# Shaping a minibinder against a single-stranded DNA-binding protein

The target was a single-stranded DNA-binding protein from Pseudomonadota. The site lay across its beta strands and adjoining loops, where nonpolar side chains sat among charged and polar ones.

Target sequence: MDRASFELIGNVGKLEIKPTNSGRQVAIISLATSERWKTEDGEKHERTYWHRVAVFAPAKVALIASMVQQGTRLRLVGQIRPGSWEDERGQTRYTVEFVISGVGEVEILARGKPKADAERAADKANASGSTGSARRTPA

The starting minibinder, 65 residues long: DDLEEEMQSYFNMGYFYFVDELGADARKYRRLARRYLRRMRGMSEDEAFDAFMDFIDEFEERYLQ

All structures and changes in binding were predicted by computation, and none was confirmed by measurement. At each step, a script made one or more swaps in the best design so far, called the reference. Target residues are always labelled as such; all others are the binder's.

## Helix 1 and helix 3

In the presence of D2->E, predicted binding appeared unaffected. At the tip of helix 1, aspartate only grazed target R135 and the longer glutamate only grazed target R136. The starting design remained the reference.

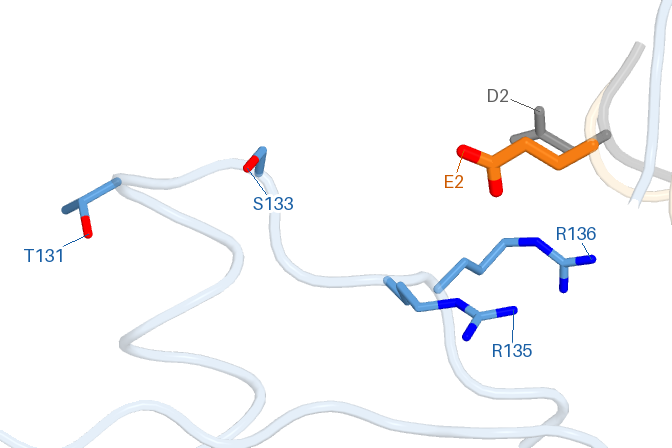
D2->E near target R135 and R136, with the old side chain gray, the new one orange and target residues blue. The close-ups each come from a single predicted structure, whose polar contacts are dashed; some don't hold up in repeat predictions, and the text doesn't count them.

E6->K/D50->T/D57->W appeared inconsequential for modelled binding. K6 put a positive charge beside target R52. On helix 3, T50 replaced a salt bridge to target K18 with a hydrogen bond, while W57 lay against target T20 and N21 without aspartate's hydrogen bonds. These apparent sacrifices did not explain the level result.

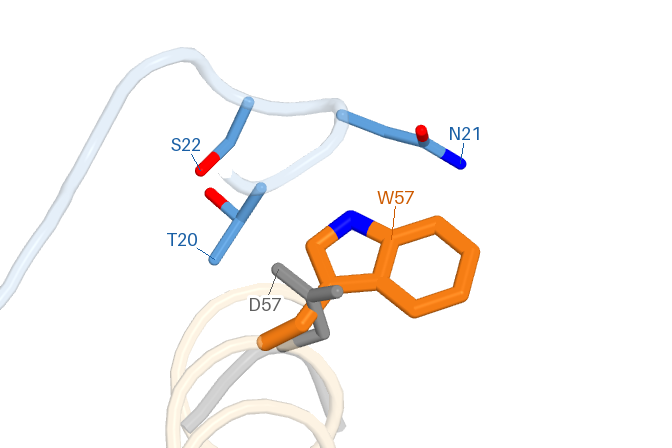
D57->W beside target T20, N21 and S22.

In the E4->Q/E6->D/M13->E variant, predicted binding was weaker than in the reference, and no reliable pose emerged. E4 had rested on target W85, E6 on target R52, and M13 among target A54, F56, E97 and V99. A carboxylate in that largely nonpolar patch, next to another acid, was a plausible but unisolated cause.

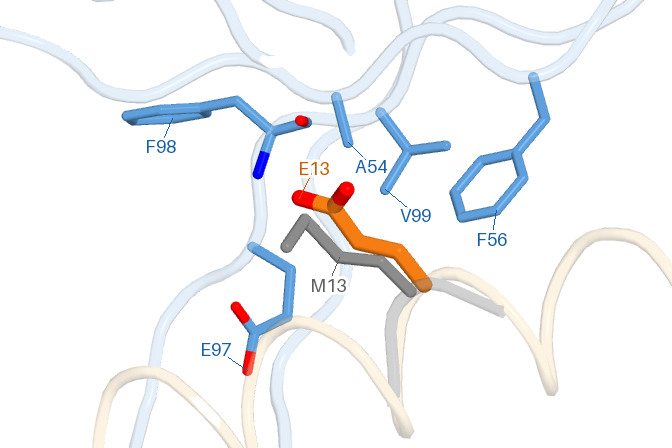
M13->E laid onto the reference pose, among target A54, F56, E97 and V99.

With D2->N, computed binding appeared unchanged. The neutral amide found no lasting partner, suggesting that the acid's brush with target R135 had mattered little.

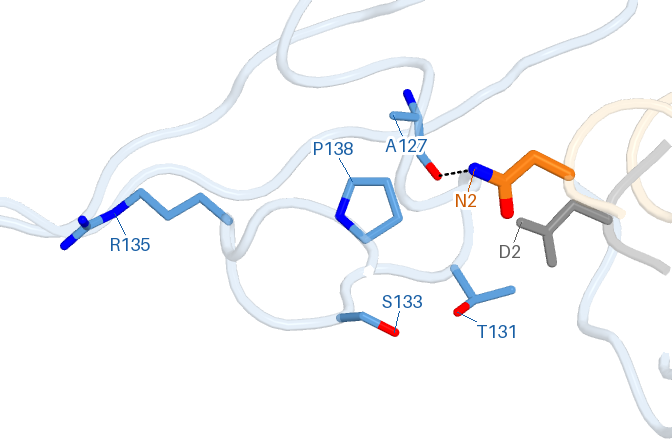
D2->N near target S133 and R135.

Q8->H/I56->L/E60->V appeared highly beneficial to predicted binding and became the reference. H8 lay against target W85, as glutamine had. Position 56 shifted its packing from target T20 to the more hydrophobic target V26. V60 gave up a salt bridge to target R24 and a hydrogen bond to target S22, resting against that serine instead. A better nonpolar fit may have outweighed the lost polar contacts, though no single swap could be credited.

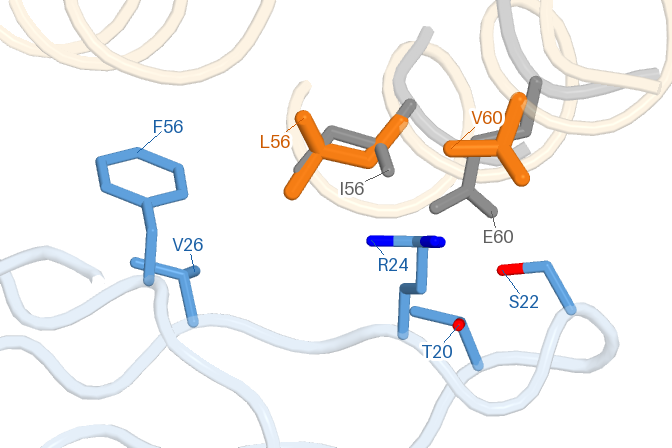
I56->L/E60->V with target T20, S22, R24 and V26.

## Along helix 1 and across the sheet

In the D2->E variant of this new reference, modelled binding was about as strong as before. Neither acid held a steady contact with the target, and D2 stayed.

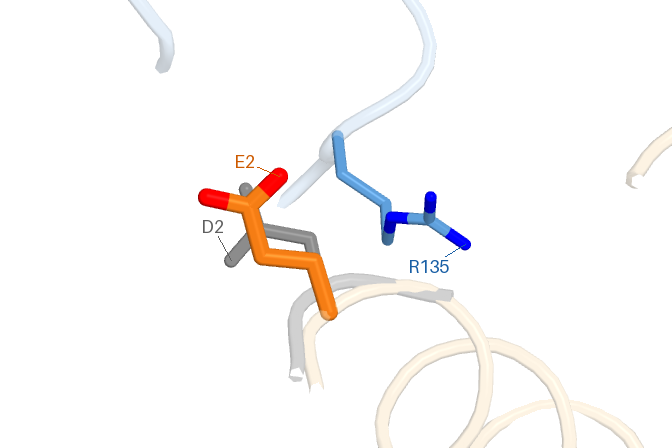
D2->E near target R135.

In the presence of G14->Q/E21->D/L22->M, predicted binding appeared sharply diminished, and the binder could not be placed with confidence. E21 had hydrogen-bonded to target S101 and the backbone of target G102, G14 had skimmed target F56, and L22 had lacked a stable partner. Aspartate may have been too short, or glutamine too bulky for glycine's space.

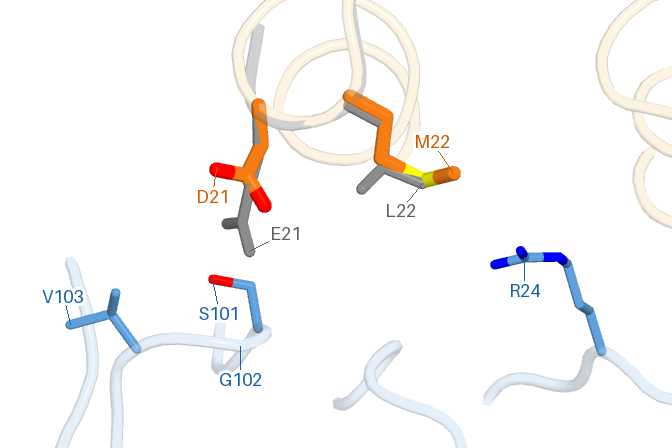
E21->D/L22->M overlaid on the reference pose, near target S101 and G102.

E6->L/D50->N appeared beneficial to computed binding, and both swaps were carried forward. E6 had sat near another acid, target E16, whereas leucine packed against target R52. N50 exchanged the salt bridge to target K18 for a hydrogen bond. Binder E45 also no longer lay close to target E16, so reduced repulsion was a reasonable explanation for the pair's gain.

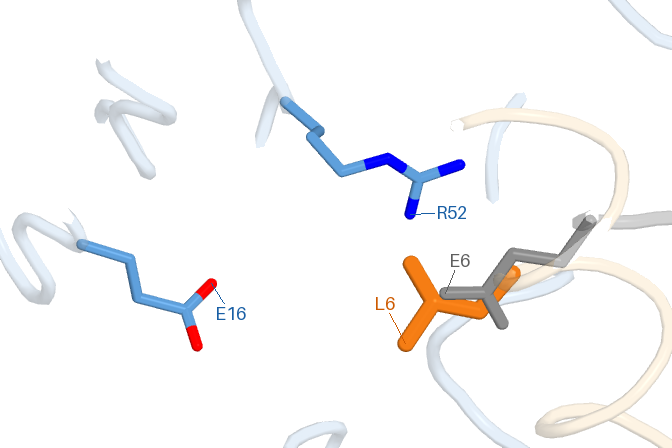
E6->L beside target E16 and R52.

In the M13->Y/Y17->K/F49->L variant, predicted binding was far weaker than in the reference, with no dependable pose. M13 had filled the patch around target A54 and V99, Y17 had covered target F56 and S101, and F49 had lain on target E16, I17 and I28. Added bulk, a new charge or a lost ring could each have spoiled this packing.

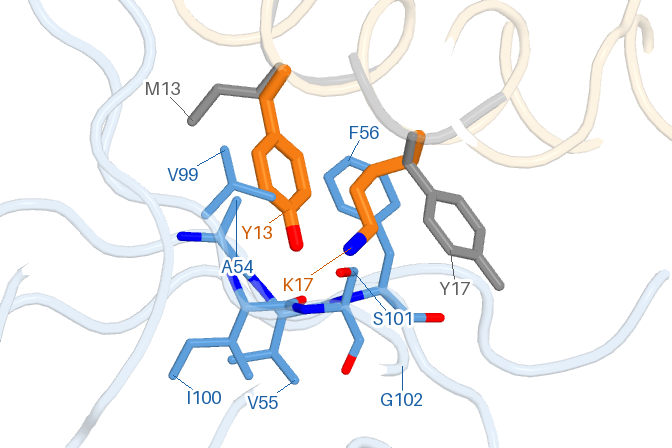
M13->Y/Y17->K superimposed on the reference pose, with target A54, F56, V99 and S101.

## The charged rim and the loops

With E5->D, modelled binding appeared unaffected. Glutamate's packing against target W85 and T95 gave way to a hydrogen bond with that tryptophan and a salt bridge to target R93. The trade seemed even, and E5 stayed.

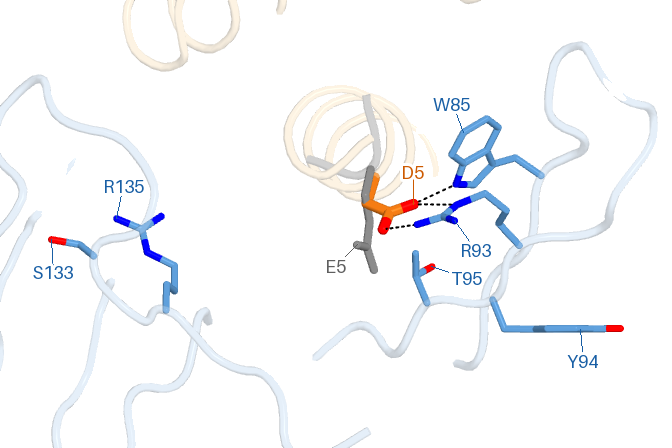
E5->D with target W85, R93 and T95.

L3->M/D20->G/D57->N appeared detrimental to predicted binding. Position 3 had no steady partner either way, and N57 preserved the hydrogen bonds to target T20, N21 and S22. Suspicion therefore fell on G20, which lost the salt bridge to target R81 and may have loosened the helix, although it was not tested alone.

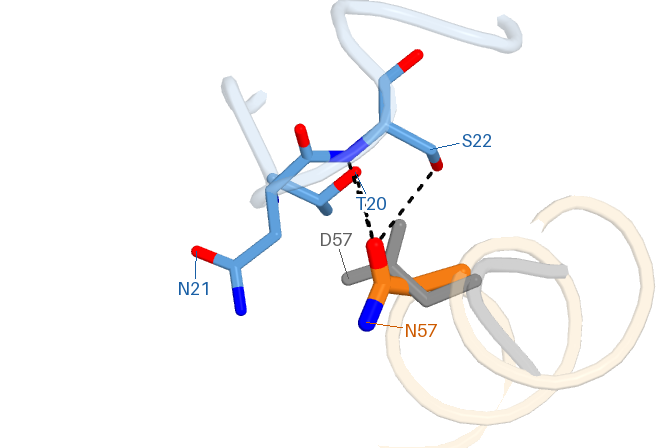
D57->N against target T20, N21 and S22.

In the L6->E/S9->I/F16->Q variant, computed binding was much weaker than in the reference. E6 formed a salt bridge to target R52 but returned a negative charge to the vicinity of target E16. I9 touched target T95 and lost serine's hydrogen bonds to target R52 and E97. Q16 hydrogen-bonded and packed with target R81, whereas the ring had also reached target Q79 and V99. The new contacts apparently could not repay these costs.

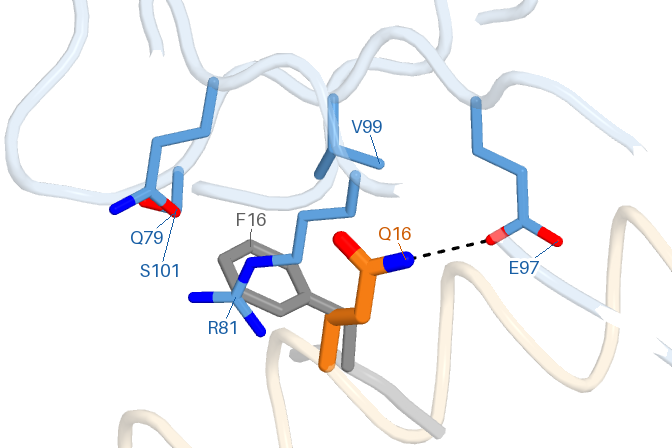
F16->Q near target Q79, R81 and V99.

In the presence of E5->K, predicted binding appeared unchanged, and the reference stood. Lysine lay along target W85 and T95 as glutamate had, suggesting that the sign of the charge mattered little here.

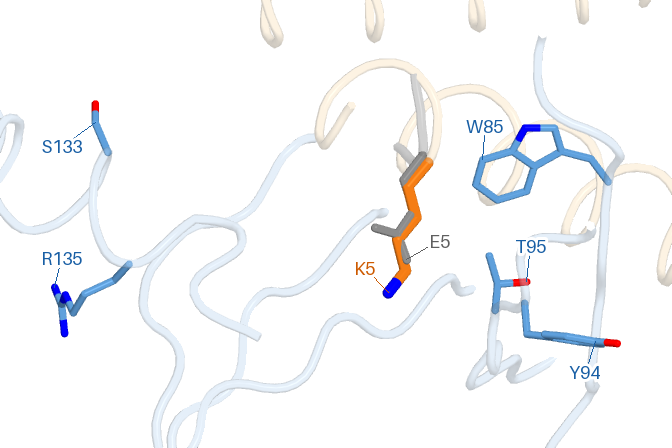
E5->K alongside target W85 and T95.

E4->D/F16->H appeared harmful to modelled binding. D4 still touched target W85 but came near the like charge of target E88. The smaller, more polar H16 kept target R81 while losing target Q79 and V99, and E21 lost its hydrogen bond to the backbone of target G102. Either swap could have been responsible.

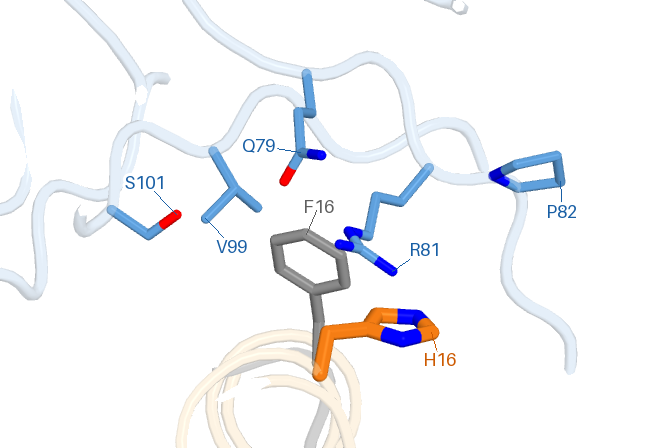
F16->H with target Q79, R81 and V99.

In the S9->F/D57->G variant, predicted binding was far weaker than in the reference, and the pose was too uncertain to read. Both swaps removed hydrogen-bonding groups: S9 had engaged target R52 and E97, and D57 the target's T20 to S22 loop. Since tryptophan at 57 had been tolerated in an earlier combination, crowding by F9 or a helix weakened by glycine seemed likelier than lost loop bonds alone.

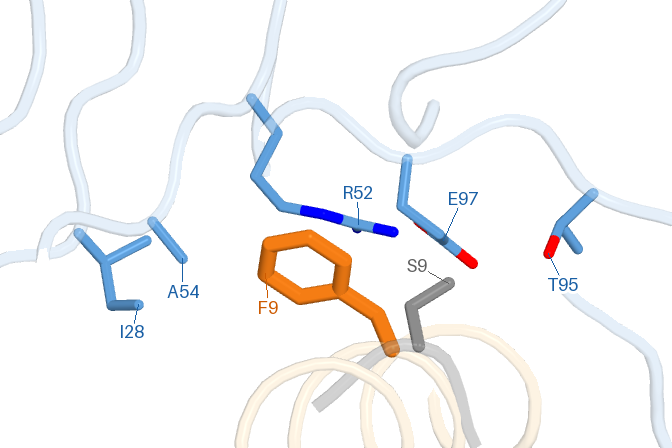
S9->F laid onto the reference pose, near target R52, T95 and E97.

## Helix 3 around target V26

With L56->I/V60->E, computed binding appeared diminished. Restoring these starting residues recovered the salt bridge from E60 to target R24, while I56 touched target T20 and V26 in place of target Q25 and V26. Hydrogen bonds from N50 to target K18 and from D57 to the side chain of target S22 disappeared. The reversal supported L56 and V60 as a pair, without separating them.

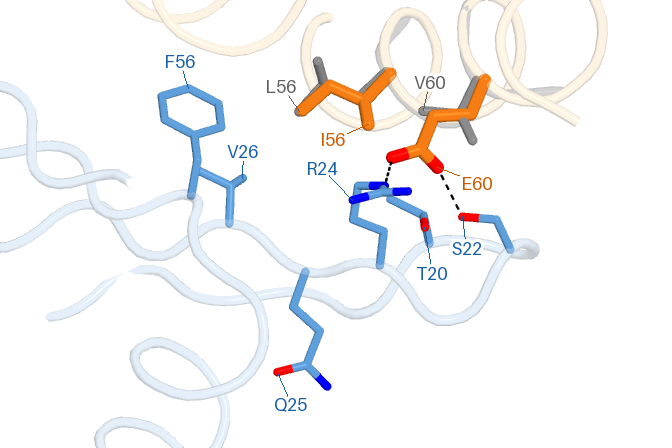
L56->I/V60->E with target T20, S22, R24, Q25 and V26.

M53->V appeared beneficial to predicted binding and was kept. Methionine had spanned target K18 and V26, whereas valine touched only the lysine. F52 now reached target V26, Y17 met target A57, and N12 hydrogen-bonded to the backbone of target S84. The shorter side chain may have let the helices settle more favorably, despite losses that included the hydrogen bond from N50 to target K18.

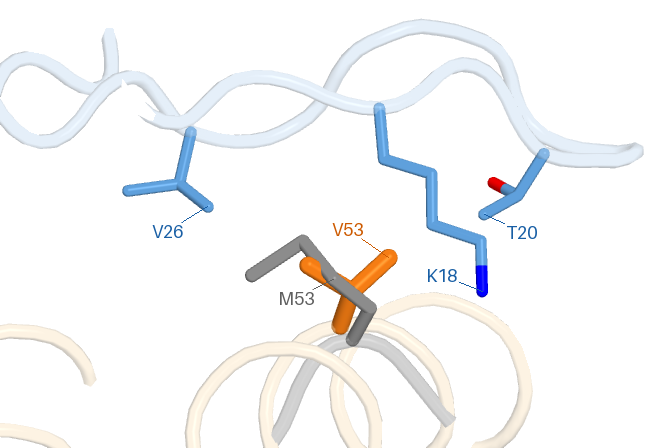
M53->V beside target K18, T20 and V26.

## The whole interface

The best design carried E6->L/Q8->H/D50->N/M53->V/I56->L/E60->V. It had a confidently modelled interface and was predicted to bind far better than the start.

Final sequence: DDLEELMHSYFNMGYFYFVDELGADARKYRRLARRYLRRMRGMSEDEAFNAFVDFLDEFVERYLQ

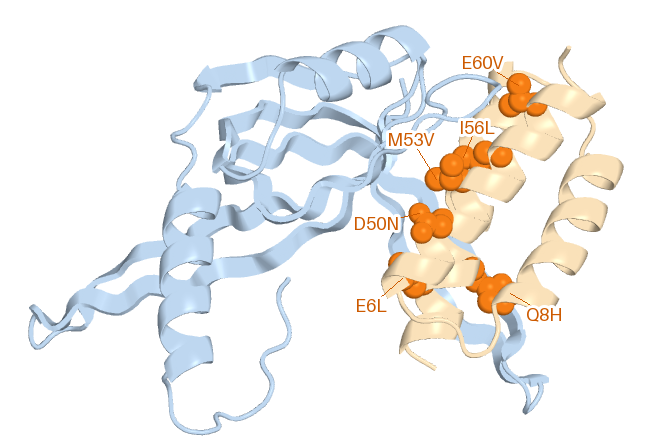
The final complex, with the target pale blue, the binder pale orange and side chains that differ from the start as orange spheres.

On helix 1, the predictions favored a nonpolar and aromatic center: M13 among target A54, F56 and V99, F16 against target R81, and Y17 over target F56. Hydrogen bonds flanked it, from the small S9 to target R52 and E97, and from the long E21 to target S101 and G102. Every variant altering these positions fared worse, though always with other swaps present.

On helix 3, they favored F49 over target I28 and aliphatic side chains farther along: V53 on target K18, L56 on target V26 and V60 by target S22. D57 hydrogen-bonded to the neighboring loop but did not appear indispensable. Elsewhere, neutral L6 and N50 together were preferred to two acids, while positions 2 and 5 tolerated each swap tried.

The predictions argued, mostly through combined swaps, against charge or extra bulk in the central patch, large nonpolar residues at 9, polar replacements at 16, new glycines within the helices, and acids near target E16. Overall, they favored well-fitted packing over extra salt bridges at the rim.